The target is isopentenyl-diphosphate Delta-isomerase from Gammaproteobacteria: MSAQIVRPLAADELERTAQRDALEEVIVVDQEDRMLGAAGKLDVHRTGDLHRAFSILVFNADGDLLLQRRADVKYHFAKRWSNTCCGHPRPGESTSMAAGRRLKEEFGIRVPLTERAQLIYRAEDQDSGLIEHEYLHIFHGVYAGVPHPDPAEIGAWRWMGVPVIPRALRVHPEWFTPWFPLLIGRLLTE

The starting design is a 66-residue minibinder: LLNYKDPDAQLAFIQFIWYAYSVAQKNPKFKRWKLEVQDLKTGKFFEFNRSREEIEEGMKEIKKLN

In silico complex, binder last:
Amino acid sequence: MSAQIVRPLAADELERTAQRDALEEVIVVDQEDRMLGAAGKLDVHRTGDLHRAFSILVFNADGDLLLQRRADVKYHFAKRWSNTCCGHPRPGESTSMAAGRRLKEEFGIRVPLTERAQLIYRAEDQDSGLIEHEYLHIFHGVYAGVPHPDPAEIGAWRWMGVPVIPRALRVHPEWFTPWFPLLIGRLLTE
Amino acid sequence: LLNYKDPDAQLAFIQFIWYAYSVAQKNPKFKRWKLEVQDLKTGKFFEFNRSREEIEEGMKEIKKLN
Repeated sequence: MSAQIVRPLAADELERTAQRDALEEVIVVDQEDRMLGAAGKLDVHRTGDLHRAFSILVFNADGDLLLQRRADVKYHFAKRWSNTCCGHPRPGESTSMAAGRRLKEEFGIRVPLTERAQLIYRAEDQDSGLIEHEYLHIFHGVYAGVPHPDPAEIGAWRWMGVPVIPRALRVHPEWFTPWFPLLIGRLLTE
Repeated sequence: LLNYKDPDAQLAFIQFIWYAYSVAQKNPKFKRWKLEVQDLKTGKFFEFNRSREEIEEGMKEIKKLN
């Protein structure tokens, strides 16, 4: 199962991506997912405010998981392998609509998504001084076609059989985003 | 050594140790790392909070799981 490499961005595309990320807002929530307000995406990672997020796991007909390697220009965890798609609903956007929108933007995929779980997690990144503190909604979908990745978001993609992922995480944890093992662990207990 | 029966706890521990280890290698002032996770469907909660020395020992333990 070979990774599919995506064309690198040109310099002007890099600048537009950075500007877009700087302007994004997220929904700050309480422990019960009630909206408290909006905050800048970059600012919320400095304050550690609990904010709404989603993760998506897309499987093919054989039960393989669609992985992405994050593009070189991503603000956080560039070049790391992760689940199909992650993101943040915008103020005024439902989480399910945001998940569908982002899956379409990142992979060109439109499939029904089913919410399977919710987690609250908090992790401190001492190297950057950034804090991940998310009320995370987890969605599953099935897609049998060929993905069409956005090179601004995705540097490579592949299908991977779920049974082999835990060993990859143990042997090469540095290949993956820090949230990916949490998603895999929960998947394996369902 | 790694006595977690639950696959998500085991993989969360791997994530915790690896990420903390990579930070500790880049930052000589690094001393301690924390991860807290609450699964709202099952009510499970796990927390890891480890010193630099404990993180280095954890990395050795993870490599032995293979």

The site has two main parts. The binder's first strand pairs, backbone to backbone, with a target strand that includes Q118, I120 and R122. Alongside it, the binder's first helix rests on target helices and loops, with binder W18 against target P173 and E174, and binder Y19 against target F77 and P178.

All structures and outcomes here are computed predictions, not measurements. Each round makes one or more swaps in the best design so far, called the reference.

## Round 1: K34I

Is predicted binding preserved, improved or reduced following K34I? Reduced. Binder K34, on the pairing strand, only grazes target R122, A123 and E124, yet the isoleucine variant cannot be placed on the target with confidence. Such faint contacts do not explain the loss. The starting design remains the reference.

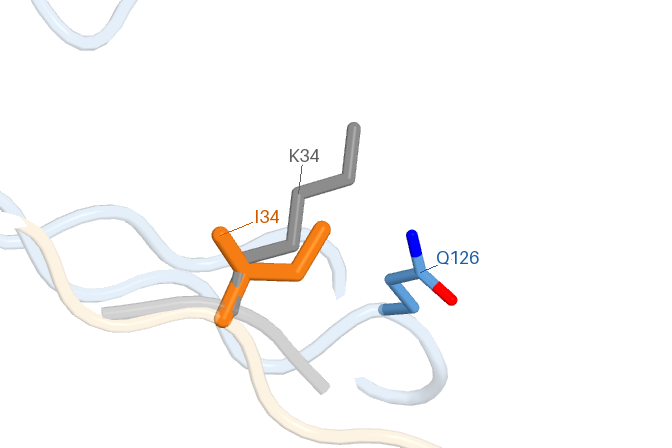
K34I near target Q126, with the old side chain in gray, the new one in orange and target residues in blue. Here and below, any dashes link polar atoms that lie close in one sampled model; the description keeps to bonds found in a majority of the models.

## Round 2: K26E

Should you prioritize K26E when choosing which binders to make? Yes, predicted binding rises sharply. In the binder's first helix, K26 has no consistent partner, whereas glutamate lies against target F77 and forms a salt bridge with target R80. Replacing a positive charge with a negative one beside that arginine is the likely benefit.

The binder also shifts. Its Q15 and W18 gain hydrogen bonds to the backbone of target P181 and L169, respectively, while its L11 and I14 give up some packing. K26E is carried forward.

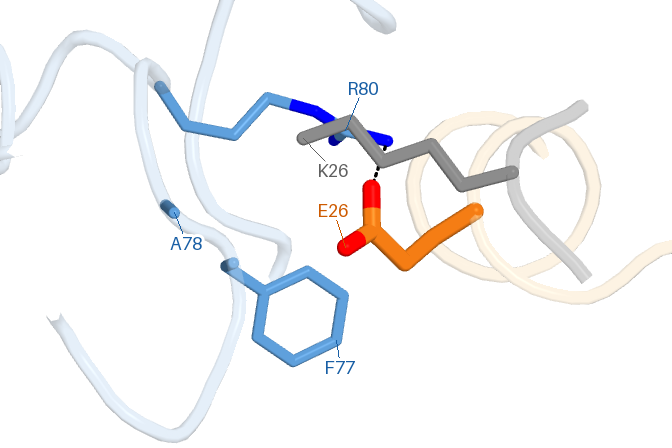
K26E beside target F77, A78 and R80, with the old binder laid onto the new pose.

## Round 3: W33I and V37L

Any binding penalty from W33I with V37L? None; the pair is a predicted bonus. On the binder's strand, W33 rests against target A123, E124 and D125, while the smaller isoleucine only brushes the last two. Binder position 37 trades target Y121 and L182 for L119, a natural hydrophobic partner for leucine, and binder E36 gains contact with target R122. Either swap could be responsible, and both join the reference.

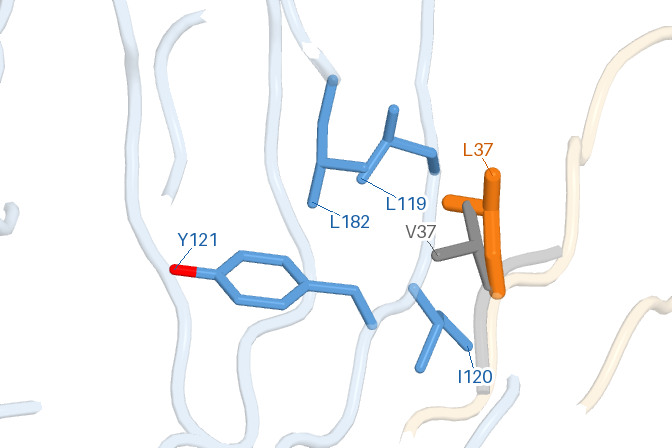
V37L among target L119, I120, Y121 and L182.

## Round 4: L37M

Is L37M harmful or helpful to the modelled complex? Neither; it is roughly neutral. Methionine reaches target Y121 in place of L119. Binder L11 picks up target T189, while binder E36 stops packing against target R122. One hydrophobic contact seems to stand in for another, and the reference keeps L37.

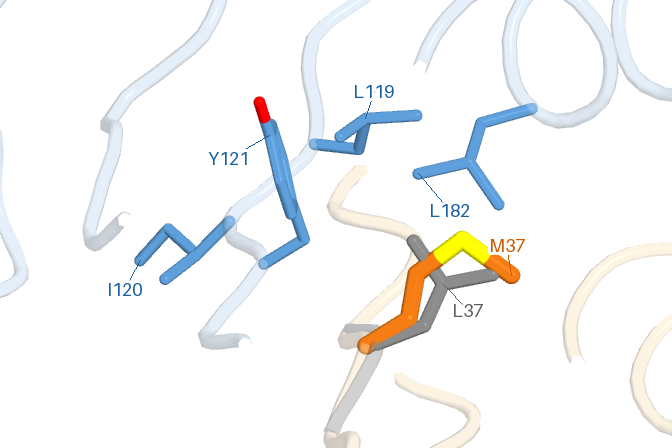
L37M with target L119, I120, Y121 and L182.

## Round 5: S22E and L37W

What happens to predicted binding following S22E and L37W? It drops steeply, and no reliable bound arrangement emerges. In the reference, S22 on the binder's first helix hydrogen-bonds to target R80 and the backbone of F176 while nestling against P178. Glutamate may be too long for that space, despite the nearby positive charge. Tryptophan could also crowd the spot where binder L37 meets target L119. Neither swap is kept.

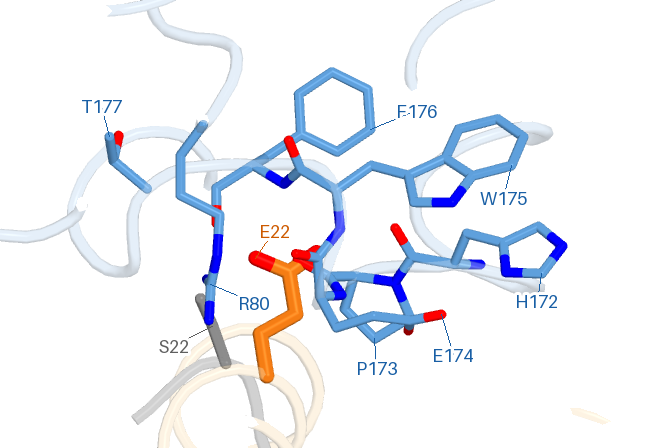
S22E laid onto the earlier design's pose, near target R80, E174 and F176.

## Round 6: F30L, L35F and L40D

Does a binder with F30L, L35F and L40D deserve priority? Yes, it is expected to bind better. In a binder loop, L30 settles against target D125, which F30 only skimmed. On the strand, F35 keeps leucine's contact with target A123 and extends to Y121 and L182, plausibly filling that hydrophobic patch better.

Binder D40 gives up leucine's packing with target L119, I120 and Y135. It retains the backbone pairing with target Q118, adds a hydrogen bond to that residue's backbone and forms a salt bridge with target R186. The credit cannot be divided, and all three swaps go forward.

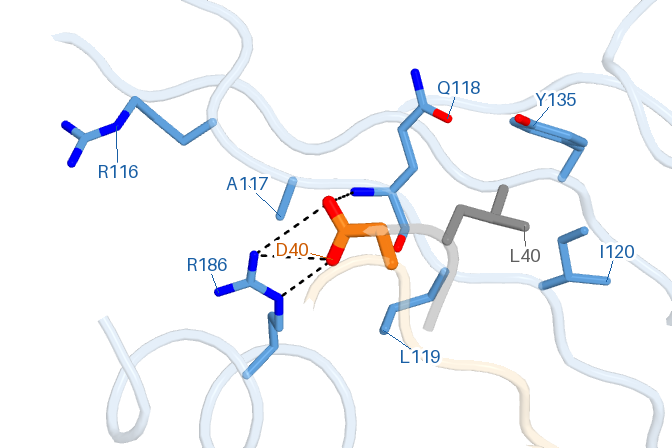
L40D among target A117, Q118, Y135 and R186.

## Round 7: K41R

Does K41R carry a binding penalty? None is predicted, and no bonus either. Binder K41, in the loop after the strand, touches target R186 and hydrogen-bonds to the backbone of target T189. Arginine keeps the charge, touches both residues and hydrogen-bonds to T189 itself, apparently an even trade. The reference is unchanged.

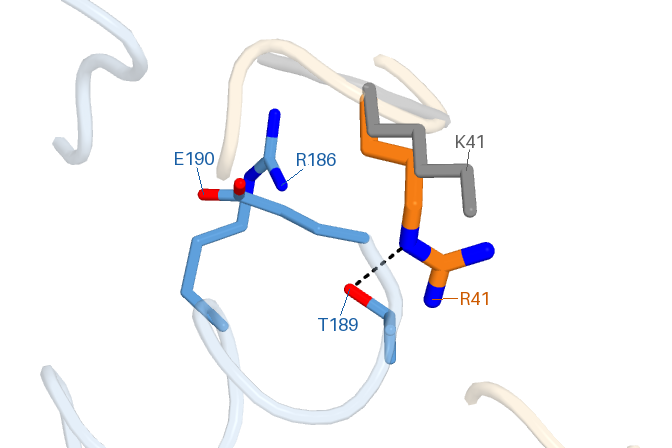
K41R beside target R186, T189 and E190.

## Round 8: Y19W and E26I

Are Y19W and E26I together harmful or helpful? Harmful, in the prediction. Tryptophan keeps most of binder Y19's partners but loses target Y121. Isoleucine at binder position 26 still touches target F77, but cannot hydrogen-bond to its backbone or form the salt bridge with target R80. Binder W18 also loses contacts, although binder V23 and M59 gain some.

The missing salt bridge is a reasonable suspect given round 2, but the tryptophan may contribute. Both swaps are dropped.

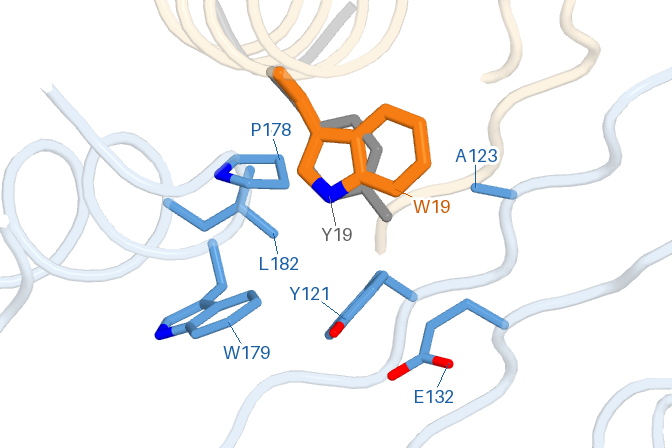
Y19W among target Y121, A123, P178, W179 and L182.

## Round 9: K31D and K41R

Is computed binding preserved, improved or reduced following K31D and K41R? Preserved. Binder K31 lies against target D127 and makes a backbone hydrogen bond to it, while aspartate hardly reaches it, perhaps because the charges repel. Binder R41 again hydrogen-bonds to target T189, and binder L37 loses target L119. These changes have little net effect, so the reference stands.

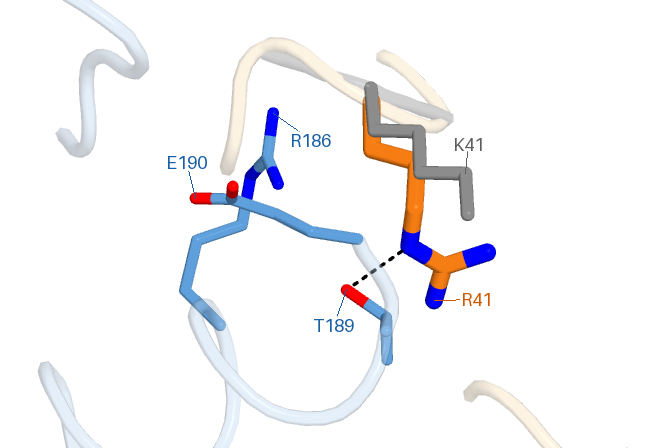
K41R near target R186, T189 and E190.

## Round 10: L11G and D40E

Should L11G with D40E move up your list? No, move it down; predicted binding falls. Glycine removes binder L11's contact with target G185 and may loosen the first helix. Glutamate at binder position 40 preserves the charge and the backbone pairing with target Q118, but loses the additional hydrogen bond and the salt bridge to target R186. Side-chain length may matter here, though either swap could cause the decline. Neither is kept.

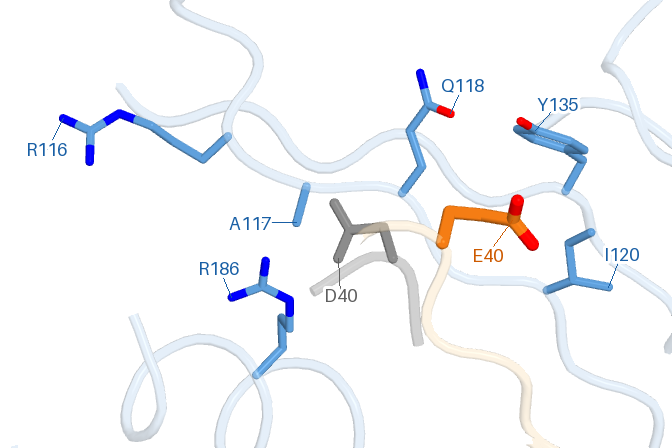
D40E with target Q118, I120 and R186.

## Round 11: S22V and D40L

Any binding penalty from S22V and D40L? Yes, a predicted penalty. Valine at binder position 22 fits against target F77, R80 and P178, but serine's hydrogen bonds disappear. Leucine at binder position 40 recovers its earlier hydrophobic contacts at the cost of the salt bridge to target R186. Both swaps exchange polar bonds for packing, which looks like a poor bargain overall. The reference keeps S22 and D40.

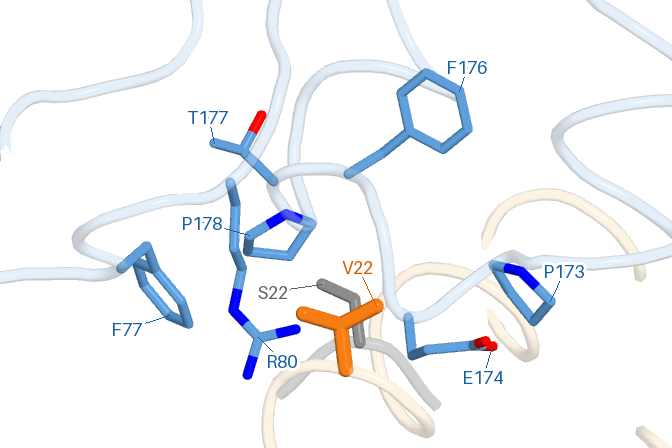
S22V beside target F77, R80, F176 and P178.

## Round 12: Q15K and S22W

Do Q15K and S22W help or harm the modelled complex? They harm it badly, leaving the binder's placement uncertain. In the reference, Q15 on the binder's first helix hydrogen-bonds to the backbone of target L182 and touches G185. Lysine may not reproduce that fit, and tryptophan probably overfills the space binder S22 occupies by target R80 and F176. The effects cannot be separated, and both swaps are discarded.

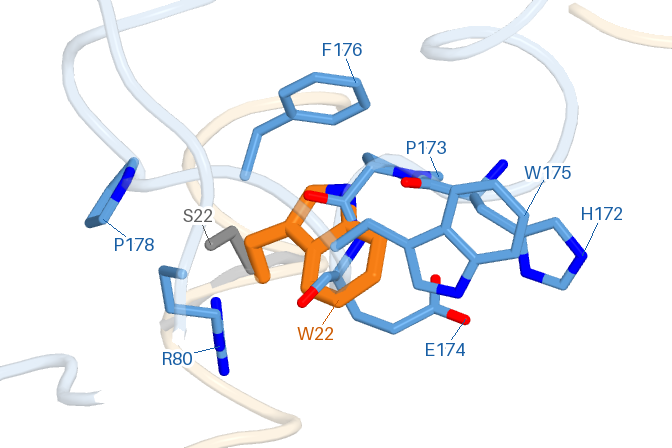
S22W laid onto the earlier design's pose, near target R80, F176 and P178.

## Round 13: L1M and I33L

How does predicted binding fare following L1M and I33L? It is preserved. The binder's first residue makes no lasting target contact as either leucine or methionine. On the binder's strand, L33 rests against target E124, which I33 only grazes, but the closer contact brings no clear gain. The reference stays as it is.

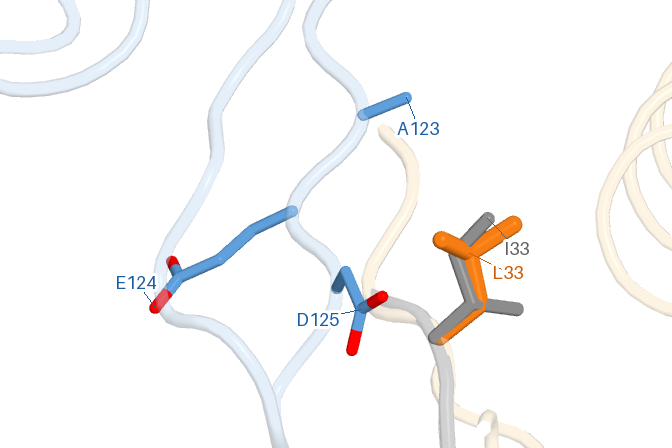
I33L alongside target A123, E124 and D125.

## Round 14: V23F

Is V23F worth prioritizing? There is no particular reason to; expected binding is about the same. Binder V23, on the first helix, touches target P178, and phenylalanine also reaches target F77 and D125. There seems to be room for a ring here, but no reward for the added surface. V23 stays.

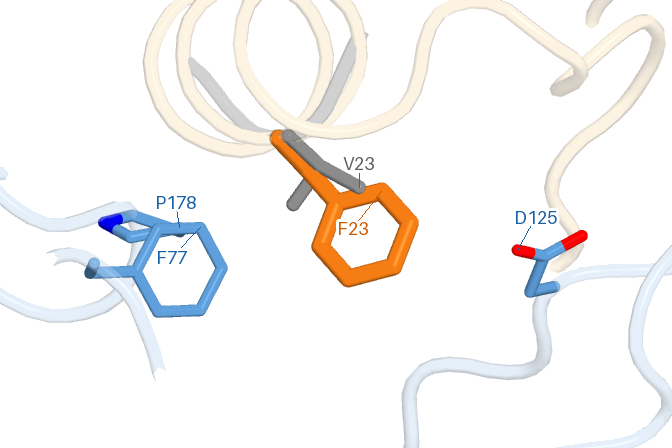
V23F among target F77, D125 and P178.

## Round 15: M59I

Does M59I cost any binding? The prediction shows neither cost nor bonus. Both side chains reach from the binder's second helix to target P173, suggesting that either hydrophobic shape serves. Binder W18 loses its hydrogen bond to the backbone of target L169 without evident harm. The reference keeps methionine.

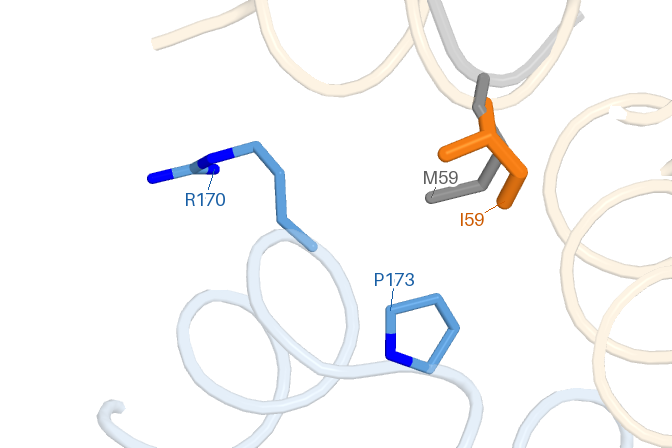
M59I near target R170 and P173.

## Round 16: S22Q and E36W

Is S22Q with E36W harmful or helpful? Very harmful to predicted binding, with no dependable docked structure. Glutamine can form hydrogen bonds, but is probably too long to take over those of binder S22. Binder E36 pairs with the backbone of target R122 and lies against that arginine, so tryptophan removes a complementary charge and adds bulk. Either could be to blame, and neither goes forward.

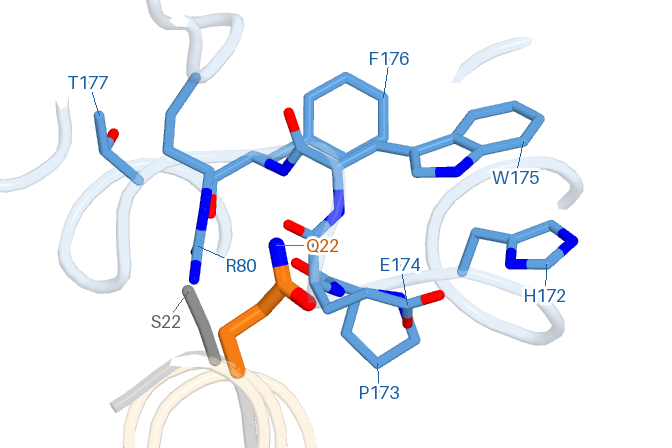
S22Q laid onto the earlier design's pose, near target R80, E174 and F176.

## Round 17: Y19G, K34M and Q38K

Is modelled binding preserved, improved or reduced following Y19G, K34M and Q38K? Greatly reduced, and the new contacts cannot be trusted. Glycine removes the ring that binder Y19 sets among target Y121, A123, P178, W179 and L182. Binder K34 and Q38 pair with target E124 and I120 through backbone atoms, which their replacements still have. The lost ring is a plausible cause, but round 1 shows that position 34 can matter alone. All three swaps are left behind.

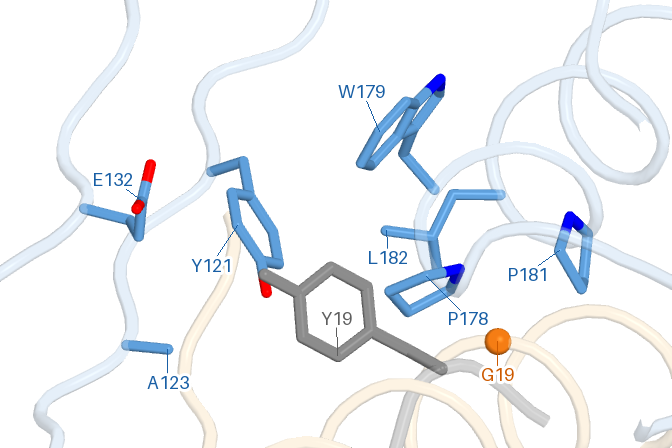
Y19G among target Y121, A123, P178, W179 and L182.

## Round 18: N27L

Should you favor N27L when picking binders to make? Not especially; predicted binding hardly moves. This binder loop position only skims target D125 as either asparagine or leucine, which may be why its polarity matters little. The reference is retained.

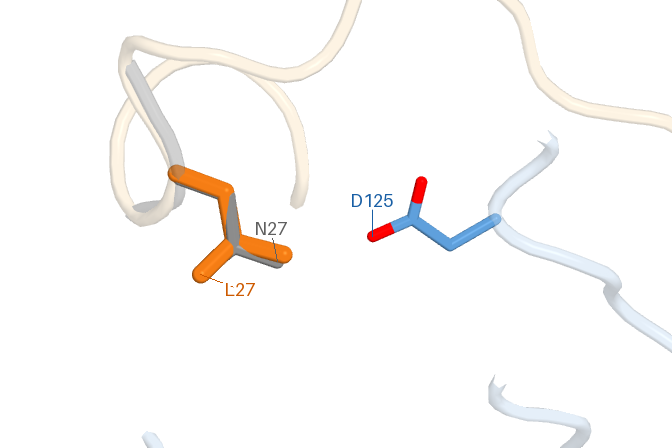
N27L beside target D125.

## What the predictions favor

The best design overall comes from round 6. It carries K26E, F30L, W33I, L35F, V37L and L40D, has a confidently modelled interface, and is predicted to bind far better than the start.

Its sequence is: LLNYKDPDAQLAFIQFIWYAYSVAQENPKLKRIKFELQDDKTGKFFEFNRSREEIEEGMKEIKKLN

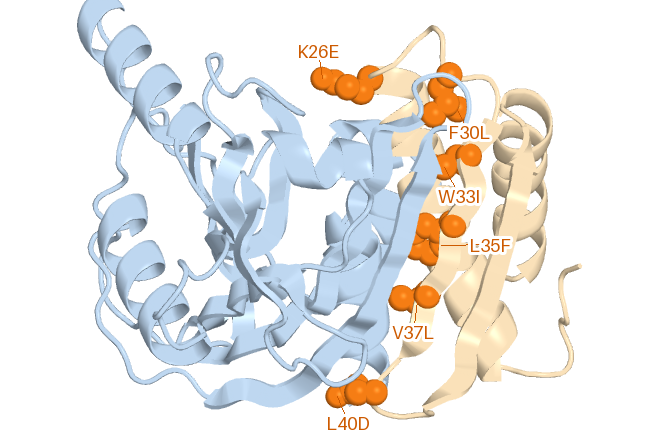
The whole final complex, with the target in pale blue, the binder in pale orange and the side chains that differ from the start as orange spheres.

The predictions favor a binder that pairs its strand with the target's Q118 to Q126 stretch and covers the adjoining hydrophobic surface. Aromatic binder residues Y19 and F35 share target Y121, A123 and L182, while binder W18 covers target L169, P173 and P181. Leucine or methionine suits binder position 37.

Around that core, the target's arginines appear to want well-placed polar partners. The clearest case is glutamate at binder position 26, facing target R80. Aspartate at binder position 40, facing target R186, and a small, hydrogen-bonding serine at binder position 22 are also favored, though that evidence comes from combined swaps.

On the binder, avoid larger residues at 22 and isoleucine at 34, and be wary of replacing Y19, E26 or D40 or putting glycine in the first helix. Binder positions 1, 23, 27, 31, 41 and 59 tolerate the swaps tried, as does 33 with leucine, but added contact at such positions does not by itself raise predicted binding.